User: My target is the bacterial cell division protein ZapA: MAQQLPYEVITATGEKISFEFPLHAETQSAMRVSQLLTAVLGVVDRELRVLGNTANGDVMQALAMALAVRTAMLHAPYAVGRRLATDLAVGALGAAAHCVRDQGSVGHG

My starting antibody Fv is: VH: QVQLQESGPGLVKPSQTLSLTCSFSGFSANPVYINIGWIRQPSGKGLEWLAHIKVGDRKIYNPSLKSRLTISKDTSKNQVSLKITSVTAADTAVYFCAHRGLFKDILAYWGQGTLVTVSS VL: DIQMTQSTSSLSASVGDRVTITCRASQSIESVLNWYQQKPGKAVKLLIYYASNLQSGVPSRFSGSGSGTDYTLTISSLQQEDFATYFCQQEYSDPLTFGQGTKLEIK

Predicted starting complex, target first:
Amino acid sequence: MAQQLPYEVITATGEKISFEFPLHAETQSAMRVSQLLTAVLGVVDRELRVLGNTANGDVMQALAMALAVRTAMLHAPYAVGRRLATDLAVGALGAAAHCVRDQGSVGHG
Amino acid sequence: QVQLQESGPGLVKPSQTLSLTCSFSGFSANPVYINIGWIRQPSGKGLEWLAHIKVGDRKIYNPSLKSRLTISKDTSKNQVSLKITSVTAADTAVYFCAHRGLFKDILAYWGQGTLVTVSS
Amino acid sequence: DIQMTQSTSSLSASVGDRVTITCRASQSIESVLNWYQQKPGKAVKLLIYYASNLQSGVPSRFSGSGSGTDYTLTISSLQQEDFATYFCQQEYSDPLTFGQGTKLEIK
Repeated sequence: MAQQLPYEVITATGEKISFEFPLHAETQSAMRVSQLLTAVLGVVDRELRVLGNTANGDVMQALAMALAVRTAMLHAPYAVGRRLATDLAVGALGAAAHCVRDQGSVGHG
Repeated sequence: QVQLQESGPGLVKPSQTLSLTCSFSGFSANPVYINIGWIRQPSGKGLEWLAHIKVGDRKIYNPSLKSRLTISKDTSKNQVSLKITSVTAADTAVYFCAHRGLFKDILAYWGQGTLVTVSS
Repeated sequence: DIQMTQSTSSLSASVGDRVTITCRASQSIESVLNWYQQKPGKAVKLLIYYASNLQSGVPSRFSGSGSGTDYTLTISSLQQEDFATYFCQQEYSDPLTFGQGTKLEIK
């Protein structure tokens, strides 16, 4: 069972950002988590290109609300679902603070 | 398989600080998500939840005891520690640590408990 | 804080009896209630979670029911090994709180 999910994104400027997201022992498929993450980020990226002027705060709010909507759809007491969502978000944000950036134009020597 | 084991001093004098350690093993997942709580049981009495520590170093304490409790986690040693300051005879109890699951959020795995007696 | 009350502290019964243990919360806990079994010298054992779900490895003679503030644990046909103390516990909100326990004794 994988303890972490390595994940990379390439920014619009070609910068590579690498993450090591923690996975909980009850994760049933790391591959499915990775595939869903890629799909969600892909949809967001496409919408941002089309609109061209969306504020970063609006994007972050929409993602937070998407998590809340999915939490409310769980077949579990709300208090339990809310704690689950909070714990997963805290874990992922903690890992993101330690991401590694590859700035393709390092040095001019 | 998840296993938890408490260790403590056995005997503590009044007014001193009681220090407890929960050692956990058998986790195949990232220890960042380990959620460990402390529960105590005085002889012949019910169970009292004390504290738990979860992802993001978030610490939740029983409000009636909060001023005396400190919980901490050392993921490099697979340990969670609890300190209780200014102990009295009322703190004599069996102390348990237990794992609170992420997806079910229940106390499914308990240690065997360690007795702590507060006596002169 | 949510107070959990088990109105019966001790209950006598015989092997084969159907036994019901009750638990009341001071406010609605939306079925986020667990039942535990404690025997002297043994680890605390989870029996039922979220009011009615049987924990893996627990015999089917144990069942739970209830909602809102009123919950019950039922043992349909009491066995020798079932003599123990039973606690309810709410996990709806912190602080986590337990009932004072119901000791089930041989009649």

How does it sit?

Expert: Every structure and binding effect here is inferred by computation, not observed. Numbering is sequential along each chain; HC and LC mark the antibody's heavy and light chains, and unprefixed residues are ZapA's.

The Fv covers a helix and a neighbouring loop. HC Y33 in CDR-H1 and HC L102 and HC F103 in CDR-H3 span both. In CDR-H2, HC K54 and HC R58 form salt bridges with D87, while the LC lies along P77 to R83.

User: HC F103 touches E26 and L84; LC E91's backbone, in CDR-L3, hydrogen-bonds to R83. Can you tell me whether HC F103L + LC E91D damages the interface?

Expert: No, binding likely holds. HC L103 adds H24 and LC D91 salt-bridges R83, perhaps offset by LC Y92 losing its R83 hydrogen bond. The start remains the current lead.

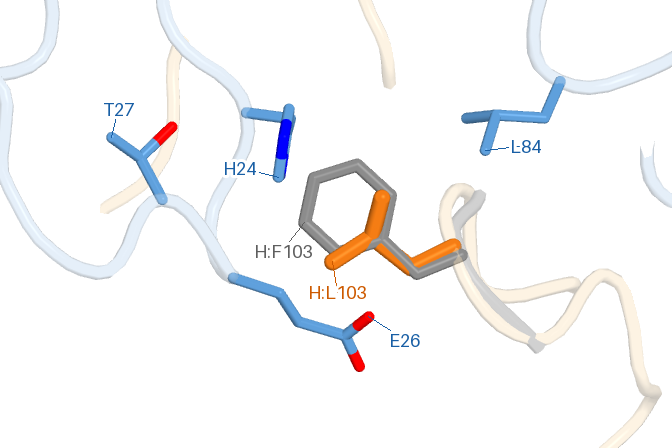
HC F103L beside H24, E26 and L84, with the old side chain gray, the new orange and the target blue. Throughout, dashed lines are the polar contacts of just the one model drawn; the description keeps to bonds found in a majority of the models.

User: HC Y33 contacts P22, L23, H24, L88 and G91; HC R100 sits near the similarly charged R83. Estimate whether HC Y33M + HC R100I improves, impairs or maintains binding.

Expert: Likely impairs. No reliable placement emerges, possibly because the ring's broad packing is missed.

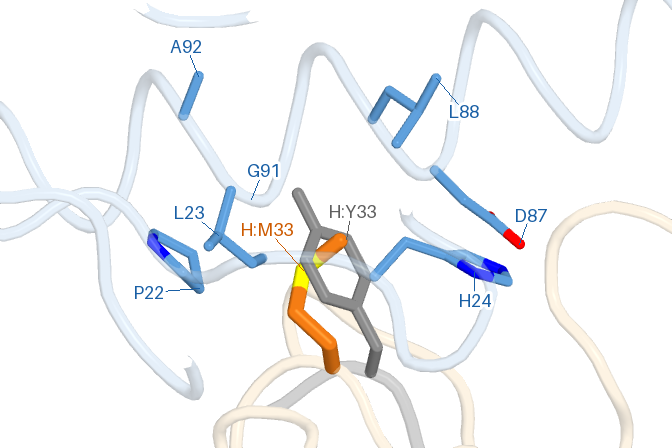
HC Y33M among P22, H24, L88 and G91.

User: HC D105 salt-bridges R83. Does HC D105Q make a weaker binder?

Expert: No, a far stronger one is predicted, and it becomes the current lead. Glutamine packs against V80, R83 and L84 and hydrogen-bonds to R83 and D87. A neutral amide probably suits these opposite charges, outweighing the loss of salt bridges, including those to D87.

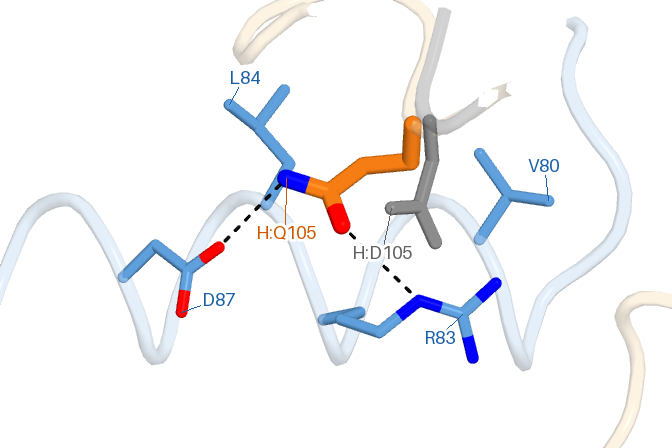
HC D105Q with V80, R83, L84 and D87.

User: HC V55 rests against D87 and V90. How does HC V55K look for binding?

Expert: Poor; predicted binding deteriorates sharply, with no dependable pose. Lysine may be too long and polar beside V90.

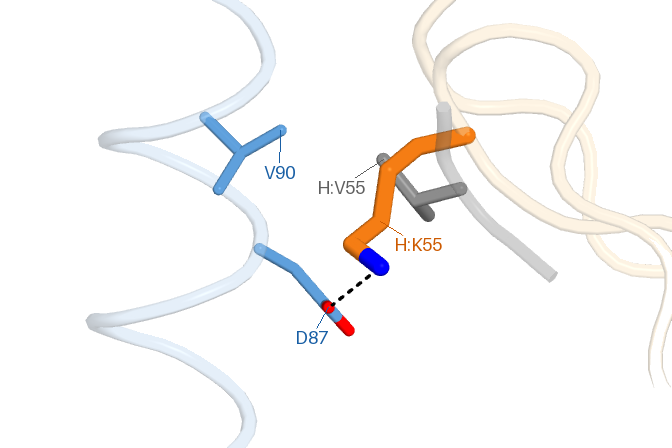
HC V55K beside D87 and V90.

User: HC N30 touches P22, and HC Y33 spans loop and helix. Would HC N30I + HC Y33I damage the interface?

Expert: Yes, binding likely suffers. HC I30 adds Q3 and Q4, but HC I33 keeps only P22 and H24, suggesting that reaching the helix matters.

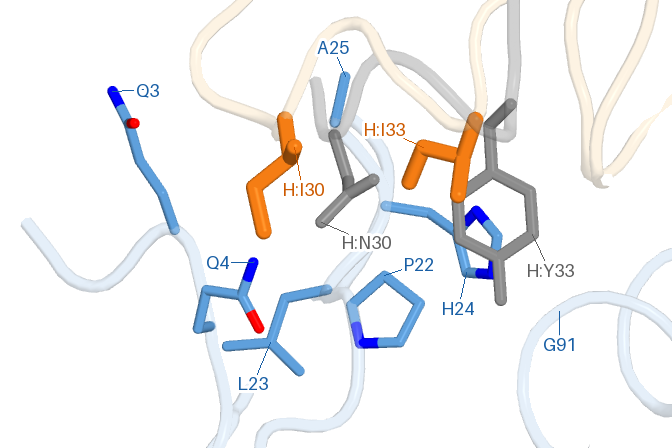
HC N30I + HC Y33I near Q3, P22, H24 and G91.

User: Again replacing that spanning tyrosine and the arginine near R83, estimate the effect of HC Y33V + HC R100N.

Expert: It likely impairs binding severely, leaving the pose uncertain. Valine may be too short, though either change could be responsible.

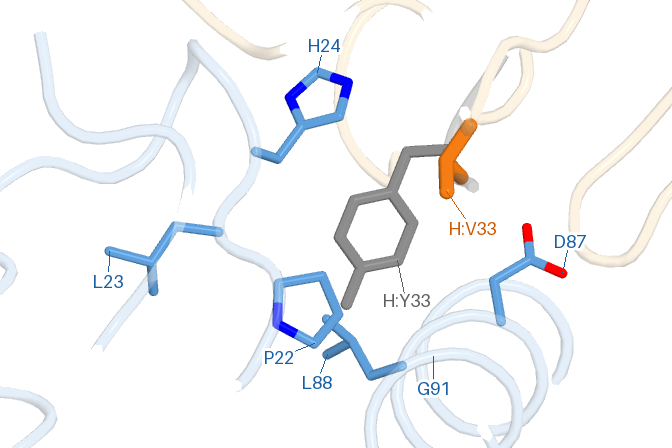
HC Y33V overlaid on the earlier pose, near P22, H24 and L88.

User: HC F103 now contacts E26 and T27; LC E91's backbone still bonds to R83. Does HC F103W + LC E91D weaken binding?

Expert: No, it is predicted to strengthen, making this the current lead. Tryptophan contacts H24, E26, L84 and L88, hydrogen-bonding to E26. LC D91 salt-bridges R83, and the D87 bridges return. Both packing and charge pairing may contribute.

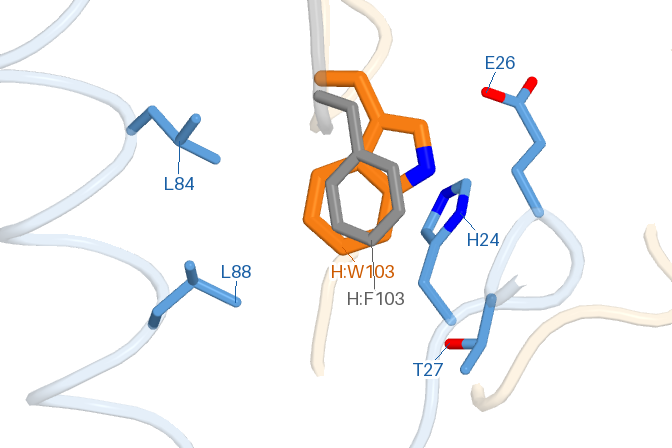
HC F103W among H24, E26, L84 and L88.

User: HC S28 grazes Q3 and A25; HC Y33 meets P22, L88 and G91. How does HC S28R + HC Y33A look?

Expert: Poor; modelled binding falls steeply. Neither new residue holds a contact, and HC N30 loses Q3 and P22. Removing the ring may unsettle CDR-H1.

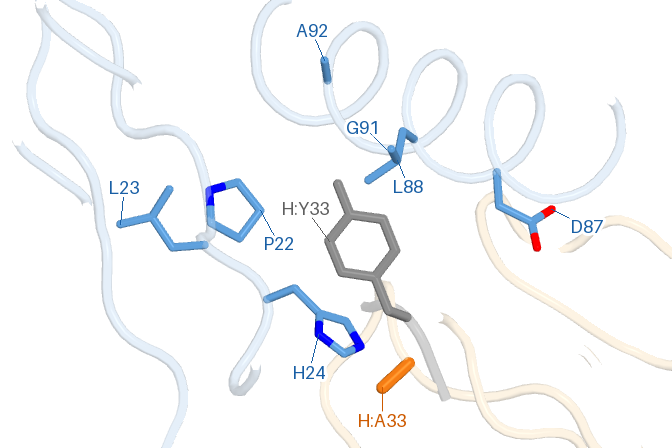
HC Y33A facing P22, L88 and G91.

User: HC N30 bonds to Q3's backbone and touches P22; HC R58 engages D87 and V90. Can you tell whether HC N30V + HC R58G harms the interface?

Expert: Yes, binding likely suffers greatly. Valine touches only A2, glycine makes no lasting contact, and both D87 salt bridges disappear, plausibly a substantial cost.

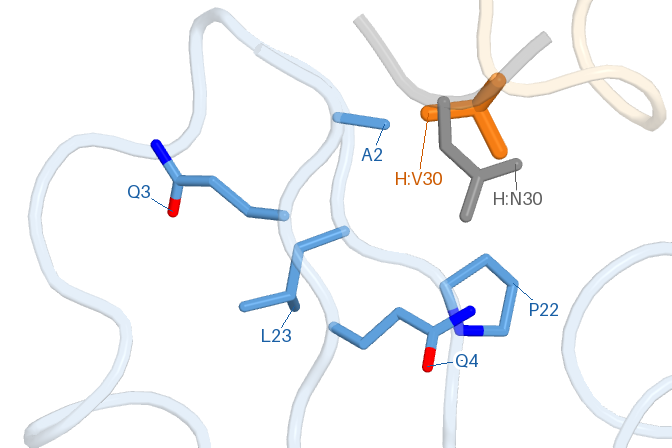
HC N30V near A2, Q3 and P22.

User: HC N35 has no stable target contact; LC V32 lies against P77 and V80. Estimate what HC N35G + LC V32W does.

Expert: It likely impairs binding badly, and the variant cannot be placed confidently. Tryptophan may crowd the helix, or glycine may loosen the antibody.

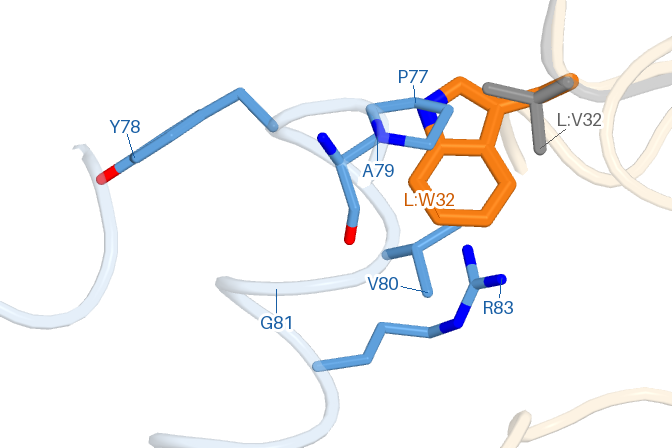
LC V32W overlaid on the earlier pose, beside P77, A79 and V80.

User: HC G56 just brushes V90. Does HC G56F make a weaker binder?

Expert: Yes, weaker by prediction. The ring reaches V90, G91 and G94, but HC R58 loses its D87 bridge, perhaps because CDR-H2 shifts.

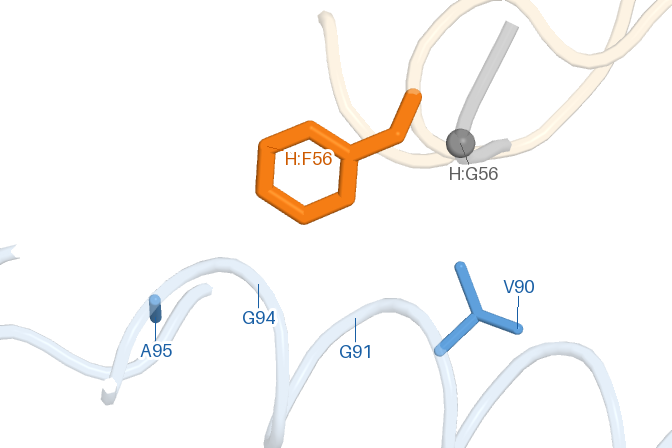
HC G56F beside V90, G91 and G94.

User: HC N30 holds Q3 and P22; LC L96 lacks a consistent contact. How does HC N30S + LC L96W look?

Expert: Poor; expected binding deteriorates. Serine retains only P22, tryptophan skims R83, and HC W103 loses its E26 bond. The missing hydrogen bonds may explain it.

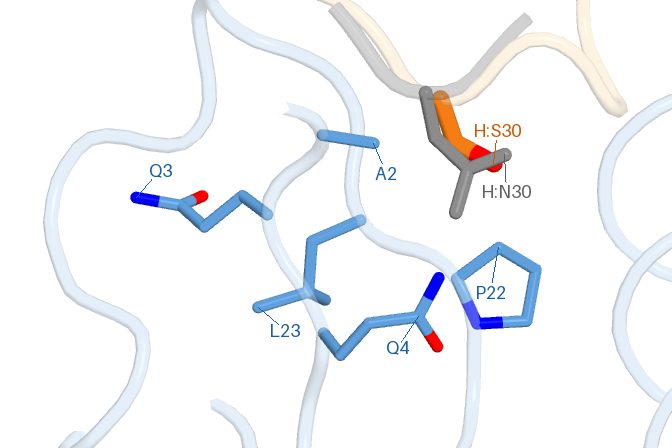
HC N30S near Q3, P22 and L23.

User: HC L102 nestles against H24, L84 and D87. Would HC L102K damage the interface?

Expert: Yes, binding likely suffers. Lysine leaves those residues for E26, suggesting this partly hydrophobic spot disfavors a charge.

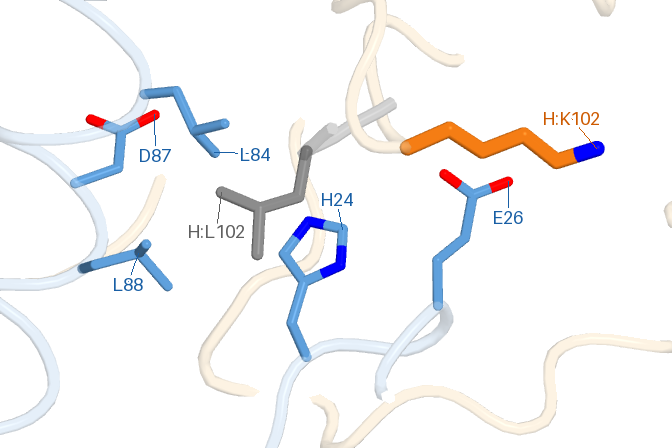
HC L102K among H24, E26, L84 and D87.

User: HC Q105 contacts V80, R83 and L84 and hydrogen-bonds to D87. Estimate whether HC Q105F helps, hurts or maintains binding.

Expert: It likely hurts greatly, with no trustworthy pose. Phenylalanine cannot supply that hydrogen bond and is probably too bulky.

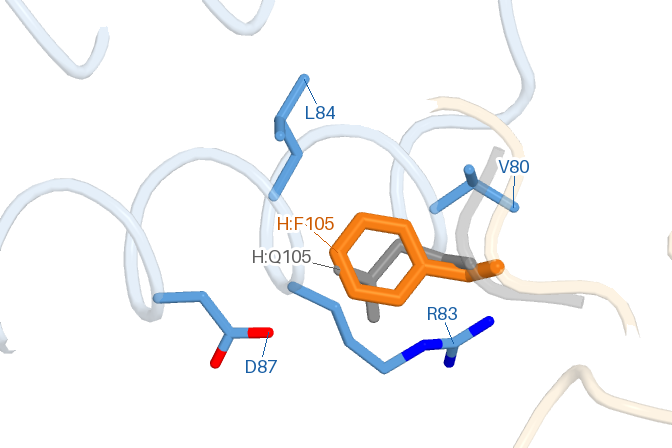
HC Q105F with V80, R83, L84 and D87.

User: HC L102 touches H24, L84 and D87; LC Y92 touches A79. Does HC L102F + LC Y92E weaken binding?

Expert: Yes, it is predicted weaker. Phenylalanine adds L88, but glutamate only grazes A79 and R83, while HC Q105 and LC V32 lose packing. Either change might displace these neighbours.

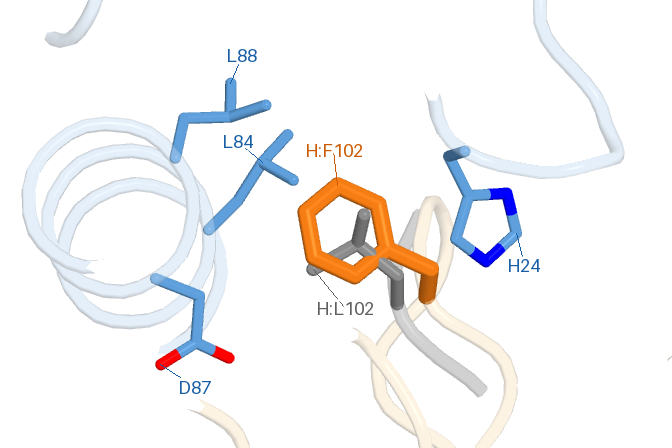
HC L102F among H24, L84, D87 and L88.

User: HC R100 remains near the positive R83. How does HC R100E look?

Expert: Poor; computed binding declines. Glutamate lies near the negative D87, and HC K54 approaches R83, so the reversal seems to relocate repulsion rather than remove it.

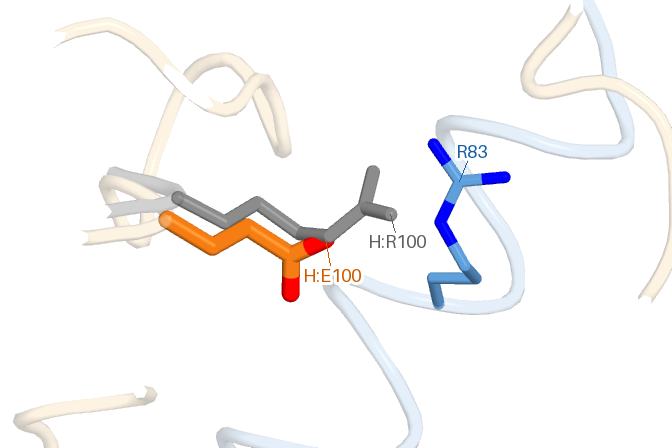
HC R100E beside R83.

User: HC N30 bonds to Q3, and HC Q105 to D87. Can you say whether HC N30W + HC Q105V damages the interface?

Expert: Yes, binding likely suffers. Tryptophan scarcely reaches Q3, though its neighbours gain contacts there. Valine keeps V80 and R83 but loses L84 and D87, probably part of the cost.

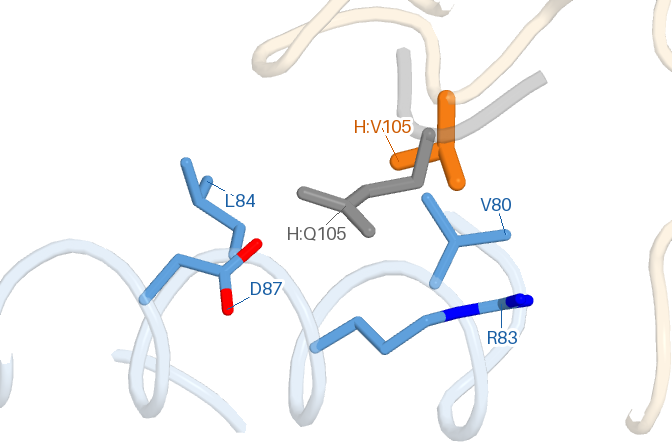
HC Q105V with V80, R83, L84 and D87.

User: HC L102 contacts H24, L84 and D87; HC W103 contacts H24, E26, L84 and L88. Estimate the effect of HC L102M + HC W103L.

Expert: It likely improves binding and becomes the current lead. Methionine adds L88, leucine keeps H24, E26 and L84, and both backbones hydrogen-bond to E26. A flexible side chain beside a smaller neighbour may fit better, though neither change earns the credit alone.

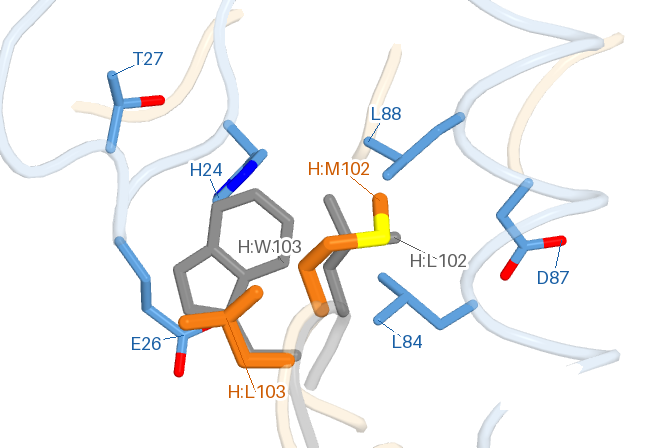
HC L102M + HC W103L among H24, E26, L84 and L88.

User: Which design is best overall?

Expert: The one carrying HC L102M + HC F103L + HC D105Q + LC E91D, predicted to bind far better than the start through a confidently modelled interface: VH: QVQLQESGPGLVKPSQTLSLTCSFSGFSANPVYINIGWIRQPSGKGLEWLAHIKVGDRKIYNPSLKSRLTISKDTSKNQVSLKITSVTAADTAVYFCAHRGMLKQILAYWGQGTLVTVSS VL: DIQMTQSTSSLSASVGDRVTITCRASQSIESVLNWYQQKPGKAVKLLIYYASNLQSGVPSRFSGSGSGTDYTLTISSLQQEDFATYFCQQDYSDPLTFGQGTKLEIK

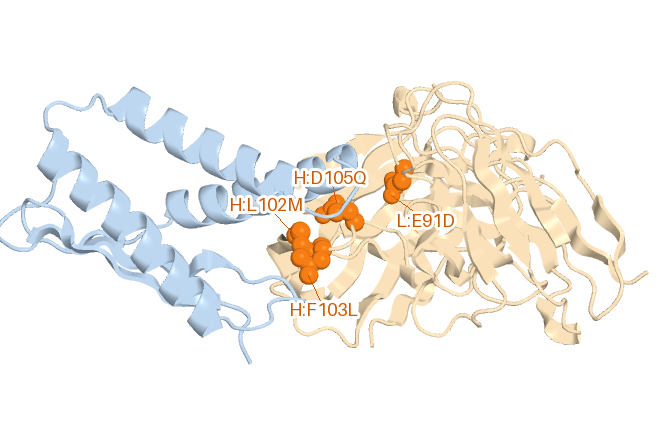
The final complex, with ZapA pale blue, the antibody pale orange and side chains differing from the start as orange spheres.

User: What does this target want from a binder?

Expert: The predictions most clearly favor glutamine at HC 105, packing along V80, R83 and L84 while bonding to D87. They favor hydrophobic residues at HC 102 and HC 103 between H24 and L84, best as methionine with leucine, and retention of HC V55, HC G56 and HC R100.

Evidence from paired changes supports HC Y33 spanning loop and helix, HC N30 bonding to target backbone, a compact LC V32, and complementary charges: LC D91 for R83, and HC R58, alongside HC K54, for D87.

They disfavor lysine at HC 55 or HC 102, phenylalanine at HC 56 or HC 105, and extra packing gained at the expense of the polar bonds to D87.